# Varying an antibody Fv against a Leptospira dehydratase

The starting design is an antibody Fv modelled against a largely helical surface of 4a-hydroxytetrahydrobiopterin dehydratase from Leptospira interrogans. All structures and binding effects here are computed, not measured.

Target: MSDLNNADLELFKQKGWEIKFRTEIPLLSKTFLFPTYLSGLEFVNSLAHIAERLDHHPDLFLSYRKVTVEIFTHSKNTITDLDLRFAEETETIIRQG

Starting design: VH: QVQLQESGPGLVKPSETLSLTCTVSGFSLKSSDLHWVRQAPGKGLEWLGVIFLTGRTRYNTPFTSRLTISVDTSKNQFSLKLSSVTAADTAVYYCARGASLYFDHWGQGTLVTVSS VL: EIVLTQSPDFQSVTPKEKVTITCRASQSVADLLHWYQQKPDQSPKLLIKHASELESGIPSRFSGSGSGTDFTLTINSLEAEDAATYYCQQDISYPLTFGQGTKLEIK

Backbone model:
């Protein structure tokens, strides 16, 4: 929120992302649904590879046929453009998926 | 099969706005990152900008004041508008699909000449 | 902005020879470097993504290597249809940039 304008964040909200706060630090979050537990695991593995390439790592929560992605920039304690790049690459994987 | 096709006028007068459309098939614009890239005659490739599947845009620095990329999902089209053109804007213009920021499918290209 | 410098600018080559093209980045791009082939009067075509991953449908005579700042595209046993201009491209930072191109012609 502090590094980005509201117009960009509204575009992500329209795609089902939400702004959550954890100890007053904003983060970008979305939950994805899957037909099987293992397809959710495959998604987690794909995101892990993106995280390593970008040197920017989300928190990933694998549940029964769900994956929740949470990301923010730890060094700045807020959402930055790098978090948006991660979210955009996440959406590209799921679309091509 | 994934296809992209550029269309628009081949000749644009200096100071006017260059307007191009890319028509797509075989994939959804709502789920795609979409780029414009150009190539001046006899020269290399120059990235112009992207519109992400979220609707967010990023433009190459020299174009930030002149370039607009937009999407019309009802027509399966995305477009480029480049204002205040000069002869330096003469190029082949390509539309491309991004994965997300490298280009896995390209249109055939369309030559735009800026001349009086 | 990250500058990508390719070598050579031009090379005249004989079929069945091994051809090596280099791309050097002005700063590290990790493995976020990609290679394209552009045949005369055609649009570019993706060959290699992430430095070394061969794109589906691309012949195995093409390979890529490198990380950081120094990258190589190799054509093992060149074929006549490989006459084209080759470009590298990085996507670690905006703006996305291409190398200046390497043109291969058949002797």
């Amino acid at each position: 929120m502090s590094d980005l304008n509201n117009a960009d964040l509204e575009l992500f909200k329209q795609k089902g992302w939400e702004i959550k706060f954890r100890t007053e630090i904003p983060l970008l979050s979305k939950t994805f649904l899957f037909p099987t537990y293992l397809s959710g695991l495959e998604f987690v593995n794909s995101l892990a590879h993106i995280a390593e390439r970008l040197d920017h790592h989300p928190d990933l929560f694998l549940s029964y046929r769900k994956v929740t992605v949470e990301i923010f920039t730890h060094s700045k304690n807020t959402i930055t453009d790098l978090d948006l790049r991660f979210a955009e690459e996440t959406e590209t994987i799921i679309r091509q998926g | 099969q994934v296809q992209l096709q550029e269309s628009g006028p081949g000749l644009v007068k200096p100071s006017e706005t260059l307007s191009l459309t890319c028509t797509v098939s075989g994939f959804s614009l709502k789920s795609s990152d979409l780029h414009w890239v150009r190539q001046a005659p006899g020269k290399g490739l120059e990235w112009l900008g992207v519109i992400f599947l979220t609707g967010r845009t990023r433009y190459n620095t020299p174009f930030t004041s002149r370039l607009t990329i937009s999407v019309d999902t009802s027509k399966n089209q995305f477009s480029l508008k480049l204002s205040s053109v000069t002869a330096a804007d003469t190029a082949v213009y390509y539309c491309a699909r991004g994965a997300s920021l490298y280009f896995d499918h390209w249109g055939q290209g369309t030559l735009v000449t800026v001349s009086s | 902005e990250i500058v990508l410098t390719q070598s050579p600018d031009f090379q005249s080559v004989t079929p069945k020879e091994k051809v090596t093209i280099t791309c050097r980045a002005s700063q590290s791009v990790a493995d976020l470097l990609h290679w394209y082939q552009q045949k005369p009067d055609q649009s570019p075509k993706l060959l290699i993504k992430h430095a070394s991953e061969l794109e589906s449908g691309i012949p195995s005579r093409f390979s890529g290597s490198g990380s950081g700042t120094d990258f190589t595209l190799t054509i093992n046993s060149l074929e006549a249809e490989d006459a084209a201009t080759y470009y590298c491209q990085q996507d670690i930072s905006y703006p996305l940039t291409f190398g200046q191109g390497t043109k291969l012609e058949i002797k």

Numbering runs sequentially along each chain. Binder residues are marked VH or VL, and unmarked residues belong to the target.

In CDR-H2, VH R56 forms salt bridges with D8, D81 and E88, and VH R58 also pairs with D81. VH F52, VH L53 and VH T54 rest against E88, E91 and F12, respectively, while CDR-H1 reaches K15, T92 and R95. The target's R85 meets VH L101 and VL D91, and CDR-L1 and CDR-L2 gather around R53.

## VL A30K

This replacement puts lysine at VL A30, a CDR-L1 residue with no stable target contact. The mutant is predicted to bind more avidly than the starting design and becomes the running best. The lysine forms a salt bridge with D55, suggesting that its length and charge bring this loop acid within reach.

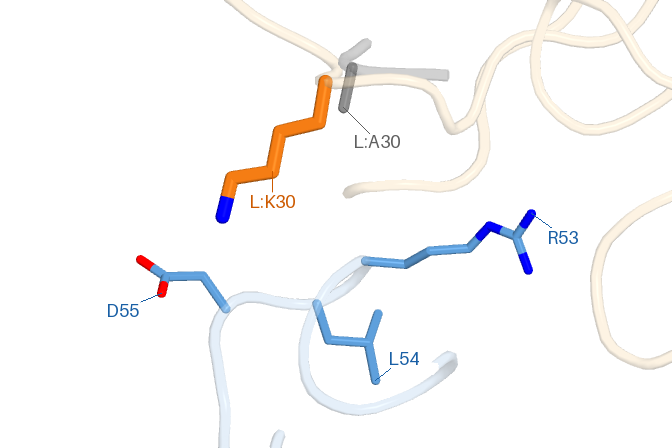
VL A30K near target R53, L54 and D55, with the old side chain gray, the new one orange and target residues blue. The close-ups each come from a single predicted structure, whose polar contacts are dashed; a bond that most other predictions lack is treated as absent in the text.

## VL K30E

Glutamate now replaces the lysine that pairs with D55. Predicted affinity sinks below the running best, so VL K30 stays. No reliable pose emerges, but repulsion from D55 is a plausible cause.

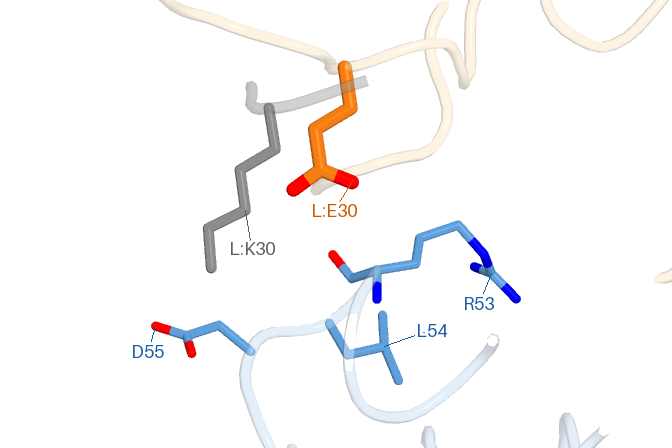
VL K30E near target R53, L54 and D55.

## VH R56K/VL D91F

VH R56 lies against D8 and L84 and pairs with nearby acids, while VL D91 holds R85 by a salt bridge and a backbone hydrogen bond. With lysine and phenylalanine in their places, the modelled grip is far looser, and neither is kept. The pose is uncertain. Lysine may not span the acids as arginine does, and phenylalanine cannot balance R85's charge, but their effects cannot be separated.

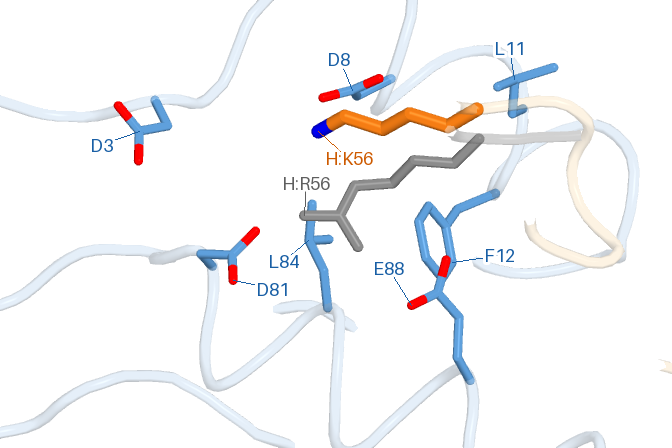
VH R56K, overlaid on the earlier pose, near target D8, D81, L84 and E88.

## VL D31R

Arginine reverses the charge of VL D31, a salt-bridge partner of R53. In the computed comparison, the mutant and the running best come out about equal, and aspartate stays. The arginine finds no lasting partner, and the bridges from VL E53 to R53 and VH R56 to D8 also disappear. These pairings may contribute little overall.

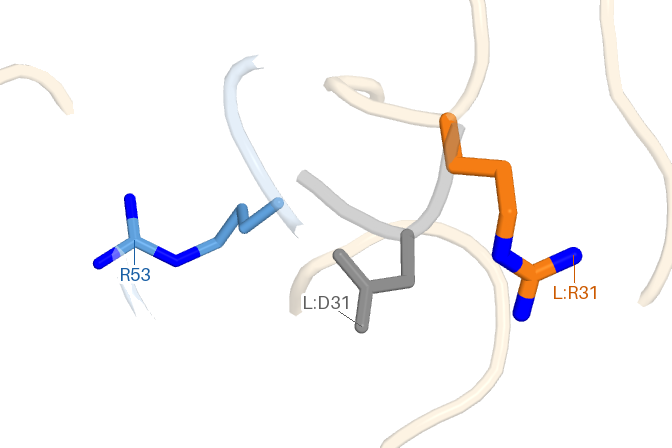
VL D31R beside target R53.

## VL H50F

VL H50, in CDR-L2, lies against R53. When phenylalanine is introduced, the predicted complex is weaker, so histidine remains. The new ring also lies against R53, so the contacts leave the loss unexplained. Histidine's polarity may suit this charged neighbourhood better.

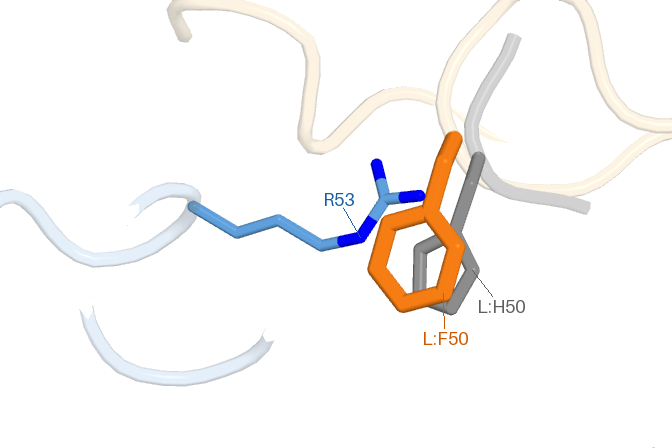
VL H50F beside target R53.

## VH D33S

Serine replaces VH D33 in CDR-H1, which only grazes T92 in the running best. The mutant is expected to bind about equally well and is not adopted. Serine makes no persistent contact, which suggests that the aspartate adds little.

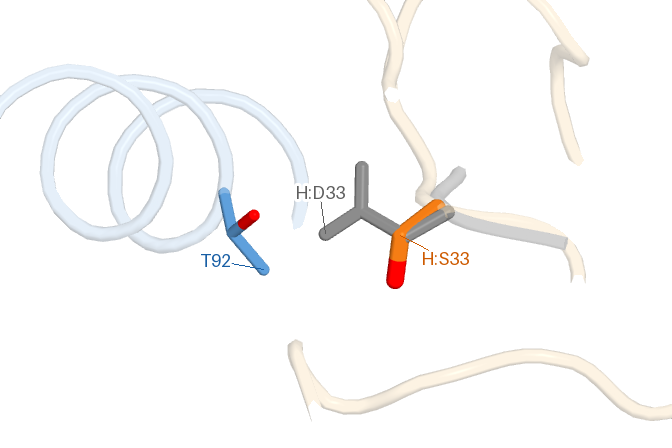
VH D33S beside target T92.

## VH L53E/VH S100T

Glutamate replaces VH L53, which rests on E91 and T92, and threonine replaces VH S100 in CDR-H3, which brushes E89 and T92. Predicted affinity stays level with the running best, and neither replacement is retained.

The glutamate forms salt bridges with K15 and R95 but sits near the like-charged E91. The threonine meets E88 and hydrogen-bonds to E89 and T92. Elsewhere, CDR-H1 gains bonds to R95, while VH T54 loses its hydrogen bond to E88. Repulsion and the cost of stripping water from polar groups may cancel the gains.

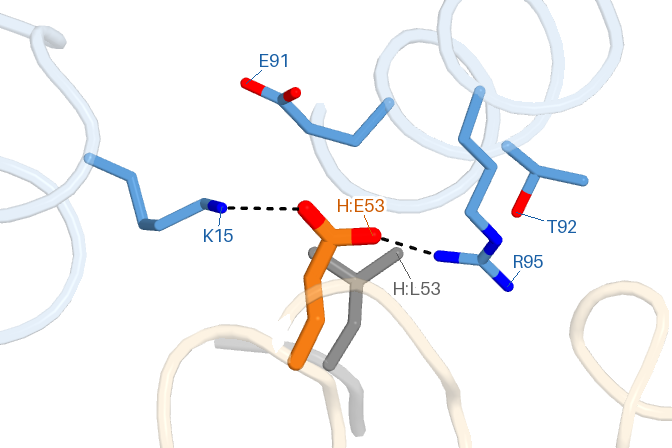
VH L53E among target K15, E91, T92 and R95.

## VH D33F

VH D33, with its glancing contact to T92, now becomes phenylalanine. The modelled grip is tighter than before, making this the running best. The ring settles against E88 and E89, VH T54 closes on E88, and VH S100 hydrogen-bonds to E89, although VH R56 loses its bridge to D8. Glutamates have nonpolar stems, and the ring probably covers surface that aspartate and serine are too small to reach.

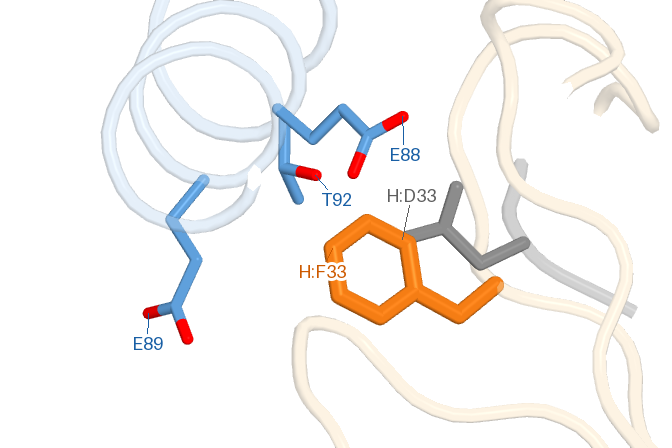
VH D33F near target E88, E89 and T92.

## VH L101Y

Tyrosine replaces VH L101, the CDR-H3 residue leaning on R85. Against the running best, predicted binding is far worse, so leucine stays. Tyrosine still meets R85, and VH R56 regains its D8 bridge, while VH T54 no longer presses on E88. These shifts hardly explain so large a loss, though the bulkier ring may crowd the site.

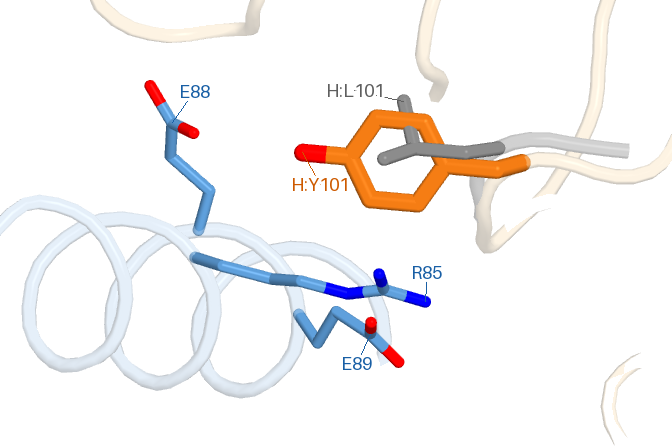
VH L101Y near target R85, E88 and E89.

## VH R56F/VL Y94R

VH R56 bridges D81 and E88, and VL Y94 in CDR-L3 skims D81. When phenylalanine and arginine replace them, the predicted complex is much weaker, and both are dropped. The mutant cannot be placed with confidence. Removing the charge at VH 56 is a likely cause, but the VL replacement may contribute.

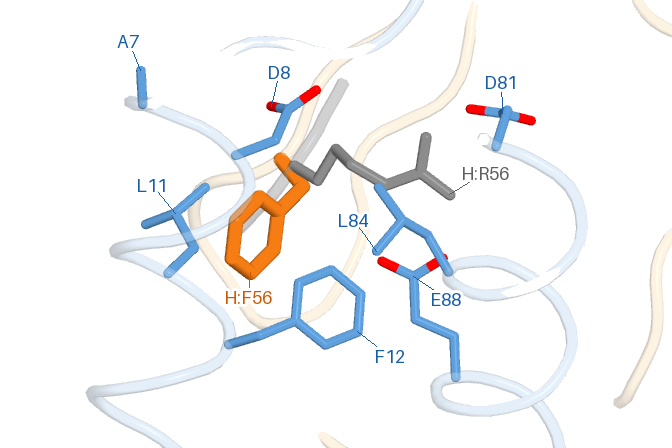
VH R56F, overlaid on the earlier pose, near target D8, D81, L84 and E88.

## VH R58P

Proline replaces VH R58, the other CDR-H2 partner of D81. The mutant is predicted to bind less avidly than the running best and is set aside. Proline makes no lasting contact, and packing shifts around VH S31, VH L53 and VH T54. The lost salt bridge probably matters, and proline may also strain the backbone.

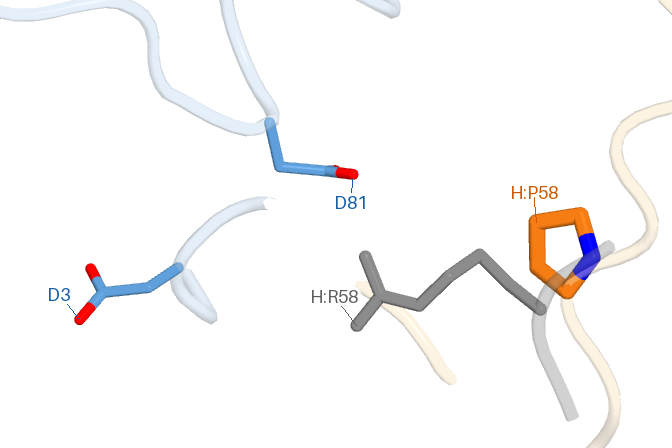
VH R58P near target D3 and D81.

## VH K30S

Serine replaces VH K30 in CDR-H1, which now only brushes R95. Predicted affinity rises above the running best, and serine is carried forward. It touches R95 just as lightly, but VH F33 gains contact with T92. Removing a positive charge near R95 may let the loop settle closer.

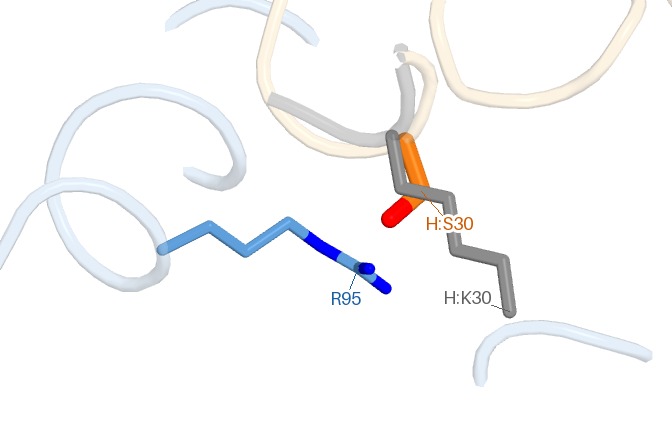
VH K30S beside target R95.

## VH S31N

The neighbouring VH S31, in faint contact with T92, R95 and Q96, becomes asparagine. The expected grip is looser than before, so serine stays. Asparagine lies against R95, which does not explain the decline. A smaller side chain may simply fit better.

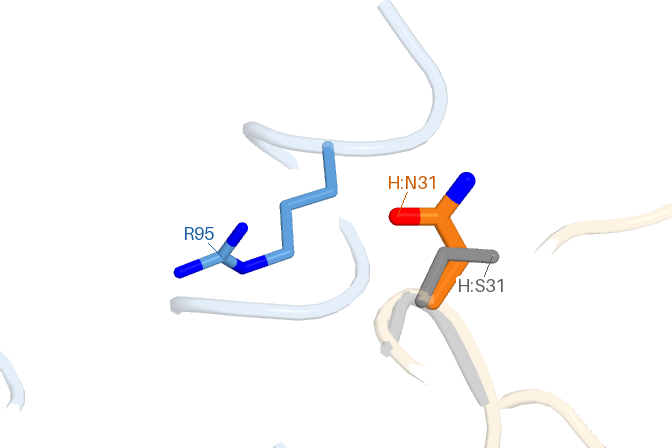
VH S31N beside target R95.

## VH S31E/VH R56K

Glutamate replaces the lightly engaged VH S31, and lysine replaces VH R56, the partner of D81 and E88. Computed binding falls far short of the running best, which stands. There is no dependable pose to inspect. Every mutant lacking VH R56 fares much worse, which points to that arginine, although none changes it alone.

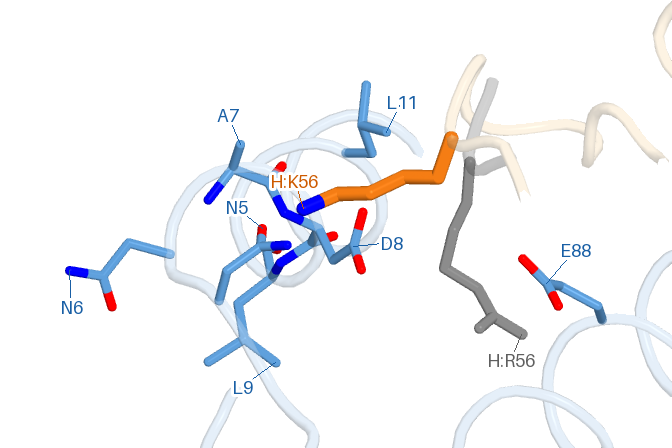
VH R56K, overlaid on the earlier pose, near target D8, L11 and E88.

## VH S30D/VH A99P

VH S30 grazes R95, and VH A99 in CDR-H3 makes a backbone hydrogen bond to T92. When aspartate and proline are introduced, the predicted complex is tighter, and both join the running best.

The aspartate forms a salt bridge with R95 and the proline preserves the T92 bond, while VL K30 loses its bridge to D55. The progression from lysine to serine to aspartate at VH 30 fits a preference for negative charge near R95. Proline may also stiffen CDR-H3, however, so neither replacement earns sole credit.

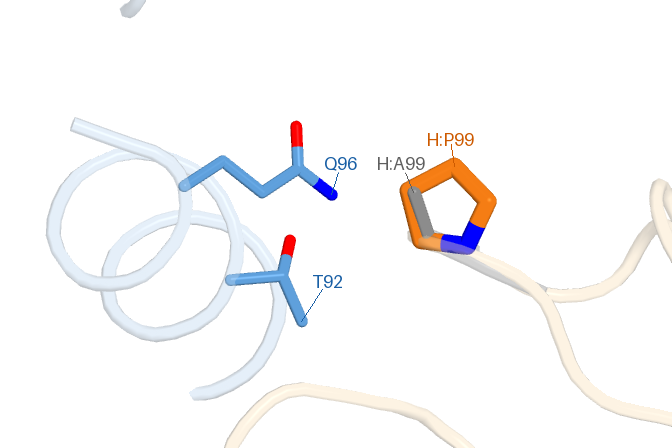
VH A99P near target T92 and Q96.

## VH K30D/VH D33F/VH A99P/VL A30K

The best design overall combines these four replacements. It is predicted to bind far better than the start, with a confidently modelled interface in which VL K30 hydrogen-bonds to the backbone of E52.

Final design: VH: QVQLQESGPGLVKPSETLSLTCTVSGFSLDSSFLHWVRQAPGKGLEWLGVIFLTGRTRYNTPFTSRLTISVDTSKNQFSLKLSSVTAADTAVYYCARGPSLYFDHWGQGTLVTVSS VL: EIVLTQSPDFQSVTPKEKVTITCRASQSVKDLLHWYQQKPDQSPKLLIKHASELESGIPSRFSGSGSGTDFTLTINSLEAEDAATYYCQQDISYPLTFGQGTKLEIK

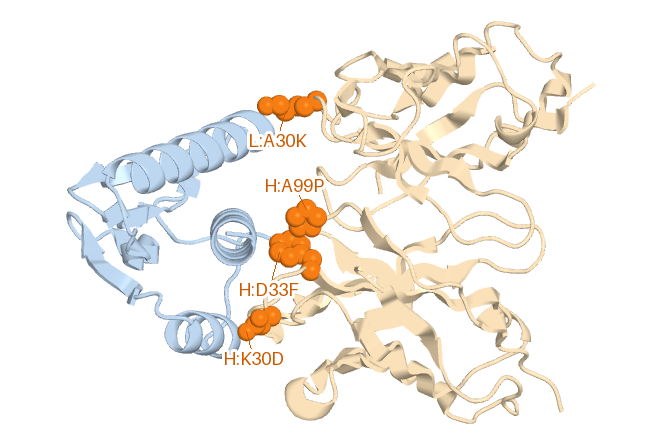
The final complex, with the target pale blue, the binder pale orange and side chains that differ from the start as orange spheres.

## What this target wants

The predictions favor arginines at VH 56 and VH 58 facing the acidic patch of D81 and E88, with VH L101 and VL D91 holding R85. They favor a large nonpolar ring at VH 33 over E88, E89 and T92. At the edges, they prefer lysine at VL 30 near E52 and D55, histidine at VL 50 against R53, and a small serine at VH 31. Near R95, aspartate at VH 30 does best, tested together with proline at VH 99.

The predictions argue against replacing either CDR-H2 arginine, enlarging VH 101 to tyrosine, or placing like charges together, as with glutamate at VL 30 or lysine at VH 30. Extra salt bridges alone do not ensure better predicted binding, so each needs to be weighed against the charges and packing around it.